# Shaping a nanobody against a BON domain protein

A tryptophan near the start of a helix is the landmark of this site on a BON domain-containing protein from an Armatimonadota bacterium. Beyond it, the helix offers a patch of small side chains and then a polar, charged stretch. All structures and outcomes described here were computed by a prediction model, so real binding may differ.

Target sequence: MGSWEDACLEAAVRQSLERDPNMAGSHIQIEVEAGRVCLRGFVRSTRQRERAFSVARNFGGTEGVEGDLLLTP

Starting nanobody (VHH): QVQLVESGGGLVQAGGSLRLSCAASGSLSSIVGMGWYRQAPGKERELVAAITIRGTIFYADSVKGRFTISRDNAKNTVYLQMNSLKPEDTAVYYCNFVDIDIGGGRHYLYDYWGKGTPVTVSS

Modelled complex:
């Protein structure tokens, strides 16, 4: 269980990805601990993969972004 | 130009109950969390209870089992039901909403604060 700040960052990243029409069809799990964002799951293109990491990295308070997003066209 | 309107504070005897409400109005981009902090004289402001838009709930250890946070899904409103109140719960209670500030290049989490509603619990 992370801090309240981690929970807010997780909620923010998820909402941003869910509202992005370019991320349609993706299935991404997000976990945050001490500002470190981990993305796991499936994306439909390399562009979606890069977009997901970029979204997470663009939030203030993000200490790092990692994870495995597998392609499933 | 977001305004938070708190209500429900006041004077109550130990063992009693109060229900705090906080409604947000104005232009909010994307709320991700809401909650309640409190500050007693001479002390630091502390998190009492909070809930994310996804339903994750946090409570301070000192209030677990006695306080319940909830939100109205149809409105930007958060509630704090405070039961079994103790004199040490005496404080000014502040409503907090966490919003995403979607600017050009970077996104930031931004806190909005109410003006506070006093709660006094007498022995």

Residues are numbered sequentially along each chain, without an antibody numbering scheme. In the starting model, binder residues L47, A50, T52 and F58 gathered around the target's W4. The binder's CDR1 lay farther along the same helix, while CDR3 reached both the helix and the target loop containing F59 and G60. Each variant made one change to the incumbent, the best design so far, and was compared with it.

## G33→A

The binder's G33, in CDR1, only grazed target W4. For the G33→A variant, the predicted binding affinity declined, and the starting design remained the incumbent.

The added methyl group packed against W4, and binder V32 and T56 picked up target Q15 and A7. In CDR3, however, V98 lost target C8 and Y108 lost target G60. Even a methyl may have been enough to shift how the nanobody sat on the helix.

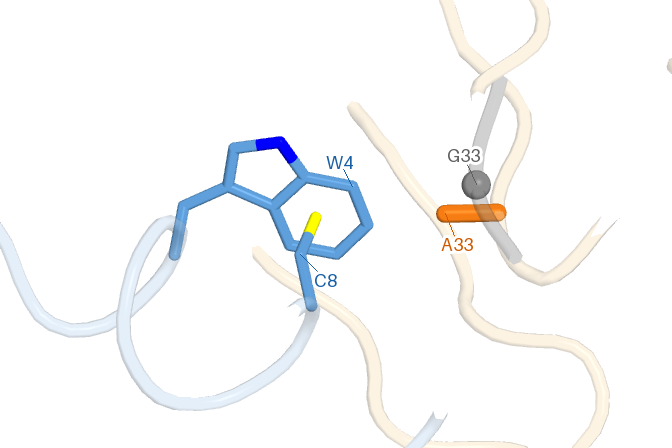
G33→A beside target W4 and C8, with the old side chain in gray, the new one in orange and target residues in blue. Throughout, dashed lines are the polar contacts of just the one model drawn; the text goes by what most predictions agree on, which may be fewer bonds.

## L109→I

In CDR3, L109 rested against target C8. Variant L109→I behaved as a compromised binder in the model and was set aside.

Isoleucine touched target F59 instead of C8. Binder H107 gained packing with N58, but R54 lost A11, Y108 lost G60, and R106 lost its hydrogen bond to the F59 backbone. Isoleucine branches closer to the backbone than leucine, so shape probably mattered more here than hydrophobicity.

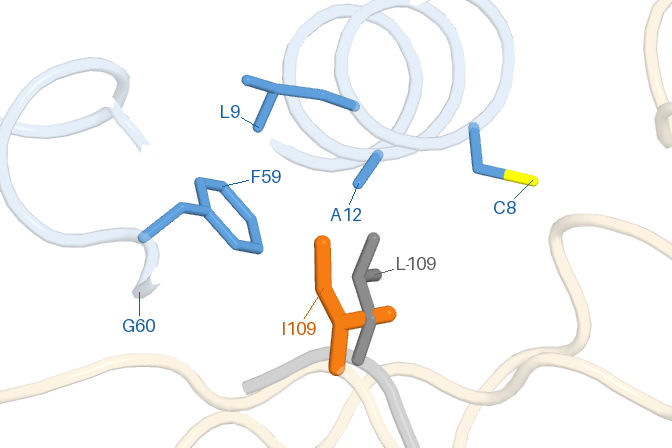
L109→I with target C8, L9, A12, F59 and G60.

## G55→D

G55, in CDR2, had no consistent contact with the target. With G55→D, the nanobody was predicted to bind about as well as before, and glycine stayed.

The aspartate found no partner either, although the neighboring binder residue R54 lost its packing on target A11. The new charge apparently sat too far from the target to matter.

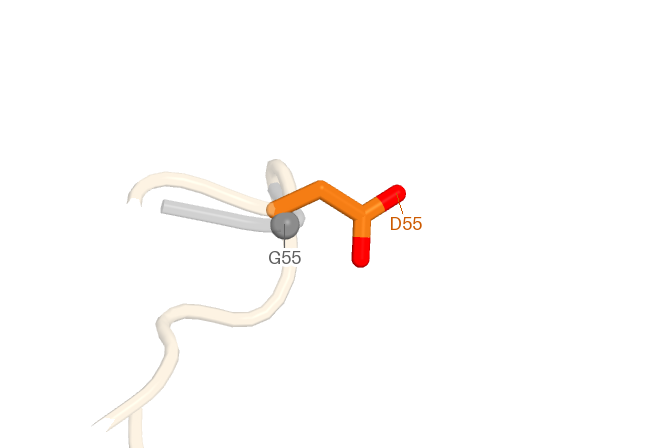
G55→D, with no target residue near enough to be drawn.

## I100→N

The CDR3 residue I100 packed against target A12 and F59. The computed affinity improved for I100→N, and this variant became the incumbent.

Asparagine kept that packing and added hydrogen bonds to target Q15, S16 and the backbone of A12. Binder R54 lost A11 and R106 lost its bond to the F59 backbone, but the gains evidently outweighed this. The position lay where a nonpolar patch met polar groups, and an amide, which can both donate and accept hydrogen bonds, seemed to suit that border.

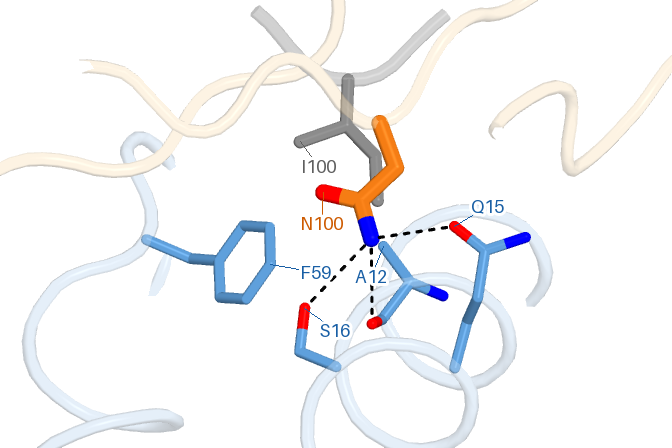
I100→N with target A12, Q15, S16 and F59.

## V32→W

V32, in CDR1, lay against target A11 and A12. Variant V32→W was modelled as a severely compromised binder and was discarded.

The model could not place this variant on the target with confidence, so its contacts are unknown. The small alanines let the helix come close to the binder, which likely left no room for an indole ring.

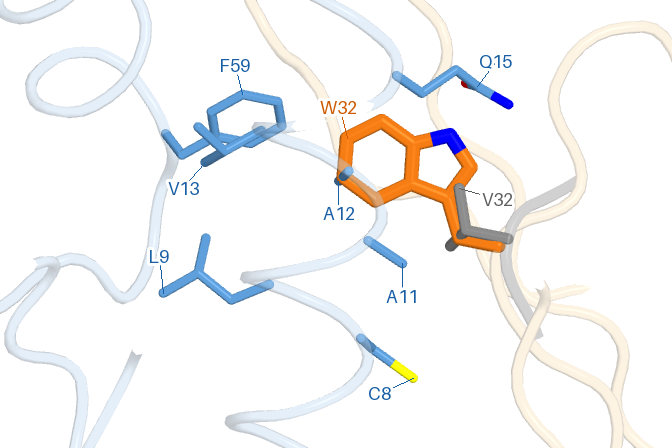
V32→W laid onto the earlier design's pose, with target residues including A11, A12, Q15 and F59.

## N100→T

The incumbent's N100 packed on target A12 and F59 and hydrogen-bonded to Q15, S16 and the A12 backbone. With N100→T, the nanobody ended up binding far worse in the prediction, so asparagine stayed.

Threonine retained only the contact with F59. Being polar was not enough: its hydroxyl sits closer to the backbone than the amide does and probably could not reach the same partners.

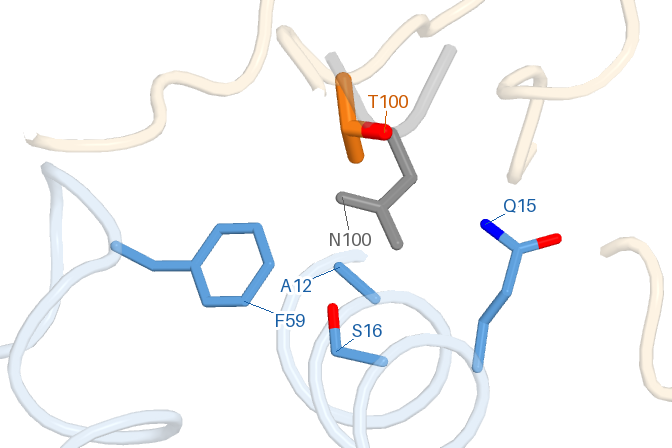
N100→T with target A12, Q15, S16 and F59.

## N100→L

The next change replaced the same asparagine, with its packing and hydrogen bonds, by leucine. For N100→L, the predicted affinity fell sharply, and the incumbent stood.

Leucine packed on target A12 and F59 but made no hydrogen bonds. In CDR1, S30 gained bonds to target Q15 and R19, while the S29 backbone lost its bond to R19. Leucine resembles asparagine in outline, so the results with isoleucine, threonine and leucine together suggested that a well-placed amide was what counted.

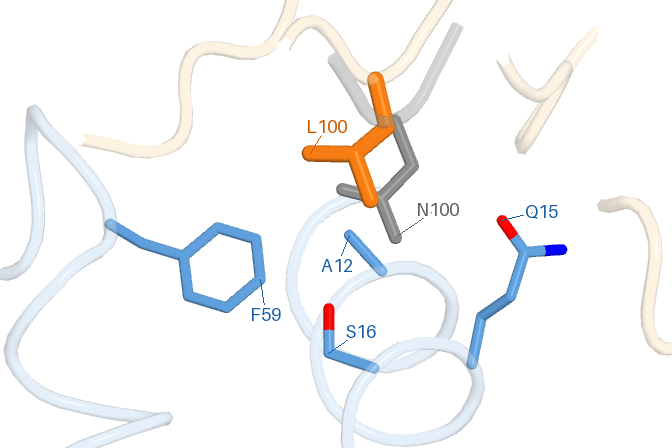
N100→L with target A12, Q15, S16 and F59.

## S29→L

In the incumbent, S29 of CDR1 hydrogen-bonded through its backbone to target Q15 and R19. Variant S29→L behaved as a weaker binder in the model and was not kept.

The bond to R19 survived, but the bond to Q15 did not, and leucine added no packing. A side chain can influence backbone contacts indirectly, and this larger, oily one may have nudged the loop out of position.

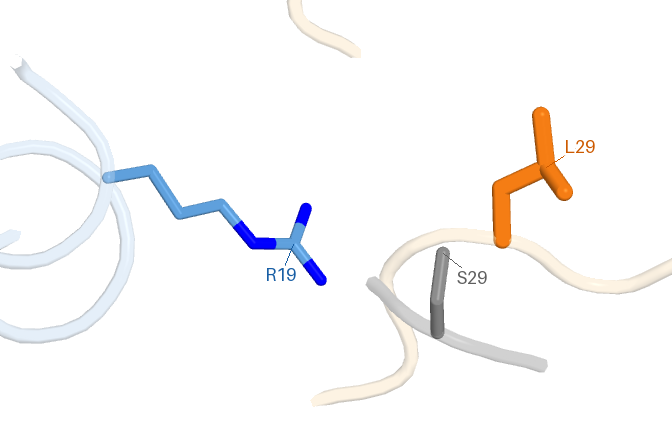
S29→L beside target R19.

## G33→N

Binder G33, at the edge of target W4, was next changed to asparagine. With G33→N, the nanobody was expected to bind far worse, and glycine was retained.

No reliable binding pose emerged. Alanine had already been unfavorable and the larger asparagine was more so, which suggested a space too tight for a side chain, or a backbone shape that needed glycine.

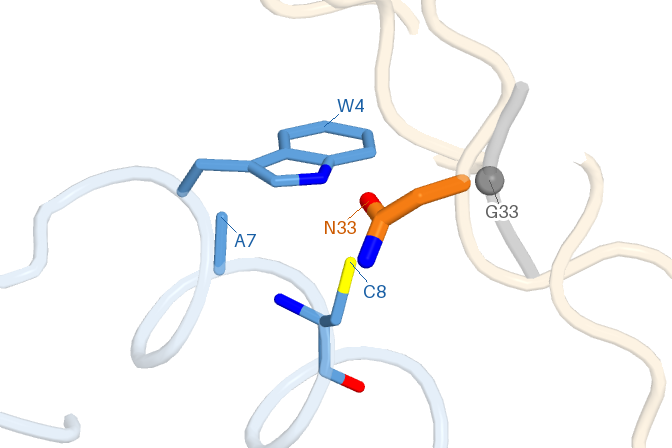
G33→N laid onto the earlier design's pose, with target W4, A7 and C8.

## R54→M

R54, in CDR2, packed against target R14, bringing like charges close together. For the R54→M variant, the computed affinity held steady, and the incumbent was unchanged.

Methionine removed the charge conflict and packed on both A11 and R14. The contacts did not explain why this brought no gain, though the repulsion may have been mild to begin with.

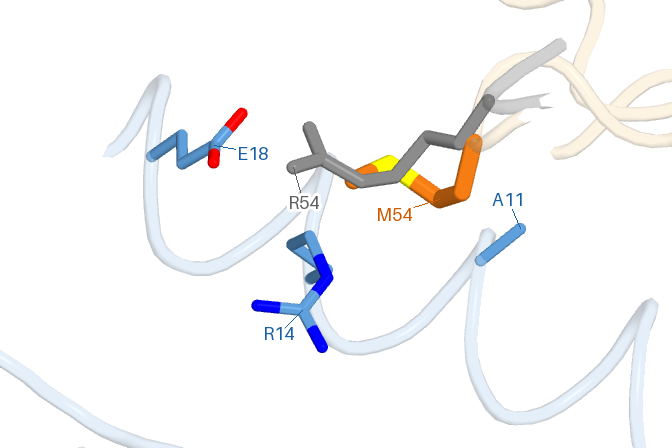
R54→M with target A11, R14 and E18.

## R106→K

In the incumbent, R106 of CDR3 only brushed target N58. Variant R106→K was modelled as equivalent to the incumbent and was not adopted.

Lysine made the same glancing contact. Exchanging one long, positive side chain for another at the margin of the interface probably altered little.

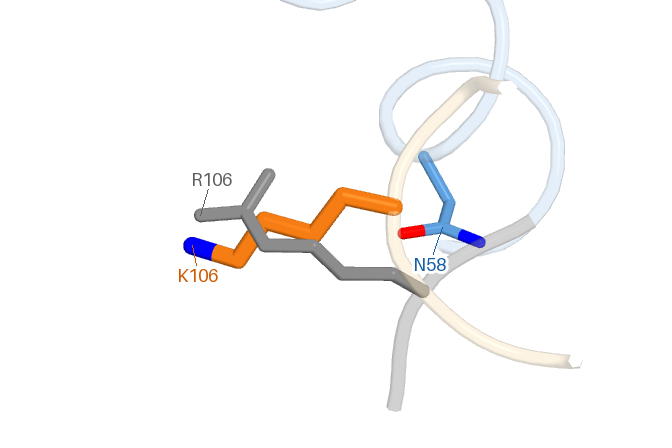
R106→K beside target N58.

## S30→N

By this point S30, in CDR1, made only faint contact with target Q15 and R19. With S30→N, predicted binding ended up about as strong as before, so serine stayed.

Asparagine formed a hydrogen bond to R19. Such a bond at the rim must compete with water and restrain a flexible arginine, which may be why it brought no net benefit.

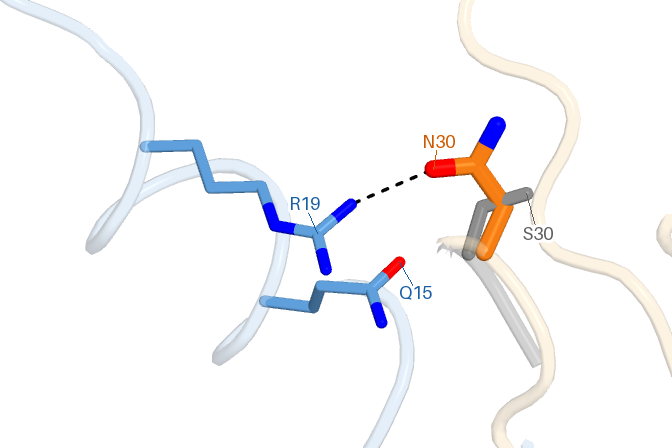
S30→N with target Q15 and R19.

## T52→I

T52, in CDR2, packed against target W4 and A7. The modelled affinity declined for T52→I, and the change was dropped.

Isoleucine kept those contacts and also reached C8, so the contacts alone did not account for the decline. Its extra bulk may have crowded the helix, or the threonine hydroxyl may have supported the binder's own loop.

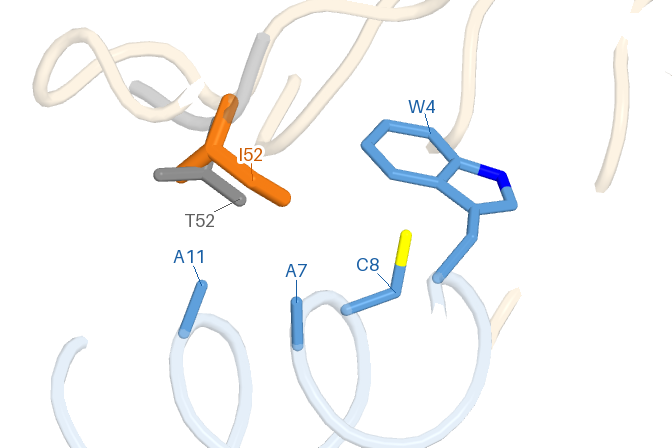
T52→I with target W4, A7, C8 and A11.

## A50→Y

A50, at the base of CDR2, lay against target W4. Variant A50→Y behaved as a much weaker binder in the prediction and was rejected.

The model found no pose it could trust. Alanine probably formed the floor of the hollow that received W4, and a tyrosine ring would have competed for that space.

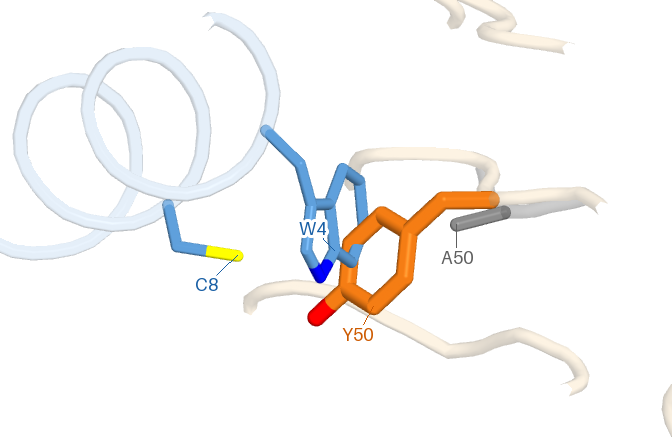
A50→Y laid onto the earlier design's pose, with target W4 and C8.

## R54→Y

Binder R54, still packed against the like-charged target R14, was next changed to tyrosine. With R54→Y, the nanobody was predicted to bind better, and this variant, which also carried N100, became the incumbent.

Tyrosine packed on target A11, R14 and E18 and hydrogen-bonded to E18 and the Q15 backbone. The binder's I31 backbone gained a bond to Q15, V32 packed on Q15, and T52 reached A11, while F58 lost target S3 and A7. Methionine had removed the charge without benefit, so the gain likely came from the broad ring and its hydroxyl.

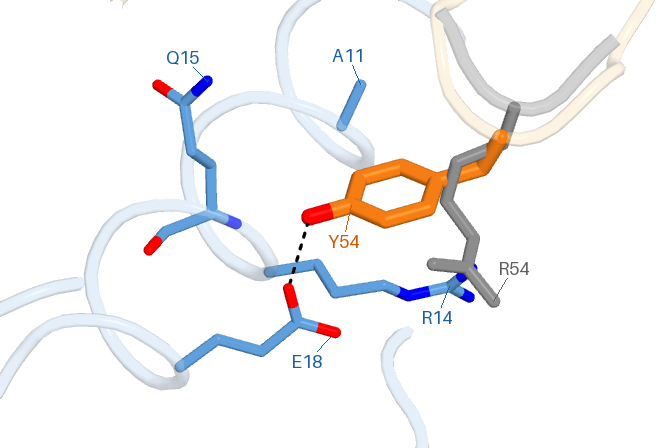
R54→Y with target A11, R14, Q15 and E18.

## A50→I

In the new incumbent, A50 still touched target W4. For the A50→I variant, the predicted affinity dropped steeply, and alanine was kept.

Isoleucine packed on W4, but binder T52 lost its hold on that ring. Binder S29 lost its backbone bond to Q15 and H107 its backbone bond to G60, although S30 gained a bond to R19. As with tyrosine, bulk was the likely problem, here apparently disturbing contacts far across the interface.

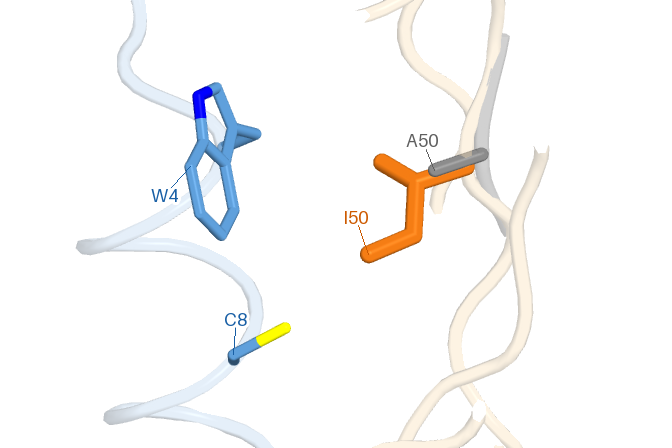
A50→I with target W4 and C8.

## Y110→V

Y110, in CDR3, made no lasting contact with the target. With Y110→V, the nanobody was expected to bind about as well as before, and the incumbent stood.

Valine also stayed clear of the target, consistent with a position outside the interface. The distant bond from the binder's S29 backbone to target Q15 disappeared with no evident cost.

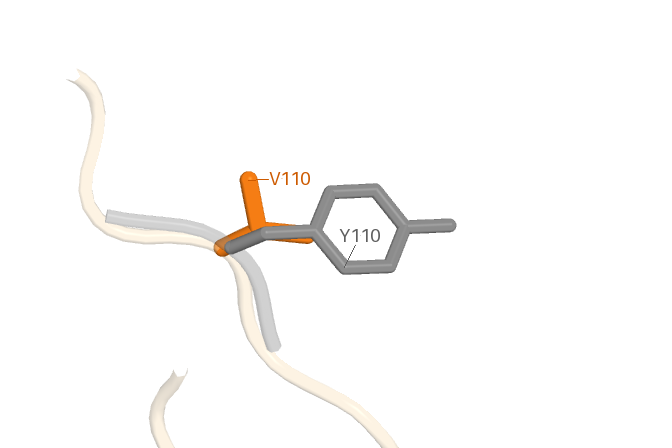
Y110→V, with no target residue within drawing range.

## The final design

The best design overall carried I100→N/R54→Y. It was predicted to bind far better than the starting nanobody, with a confidently modelled interface.

Final sequence: QVQLVESGGGLVQAGGSLRLSCAASGSLSSIVGMGWYRQAPGKERELVAAITIYGTIFYADSVKGRFTISRDNAKNTVYLQMNSLKPEDTAVYYCNFVDNDIGGGRHYLYDYWGKGTPVTVSS

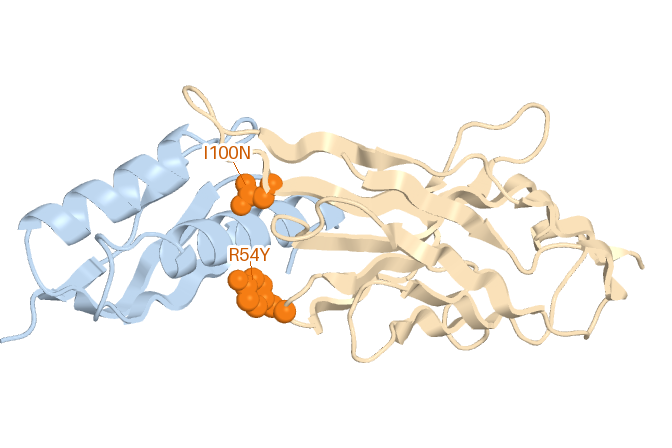
The final complex, with the target in pale blue, the binder in pale orange and the side chains that differ from the start as orange spheres.

## What this target wants from a binder

The predictions favored a close fit around target W4 and the small helix residues A7, C8, A11 and A12. On the binder, that meant glycine at 33, alanine at 50, threonine at 52 and valine at 32, with L47 beside W4 and with V98 and L109 on C8. Added bulk at 32, 33, 50 or 52 was disfavored, as was isoleucine at 109, even when new contacts appeared.

The predicted gains came where nonpolar surface met polar groups, from side chains that could both pack and hydrogen-bond. Position 100 favored an asparagine amide reaching target A12, Q15 and S16 over threonine or aliphatic residues. Position 54 favored a tyrosine lying across A11 and R14 and bonding to E18 and the Q15 backbone.

Backbone hydrogen bonds held the edges of the modelled interface, from binder S29 and I31 to target Q15, from S29 to R19, and from H107 to N58 and G60. Serine was preferred to leucine at 29, while the changes tried at 30, 55, 106 and 110 made little difference. Overall, the predictions favored keeping the center compact and matching the polar part of the helix with side chains of the right reach.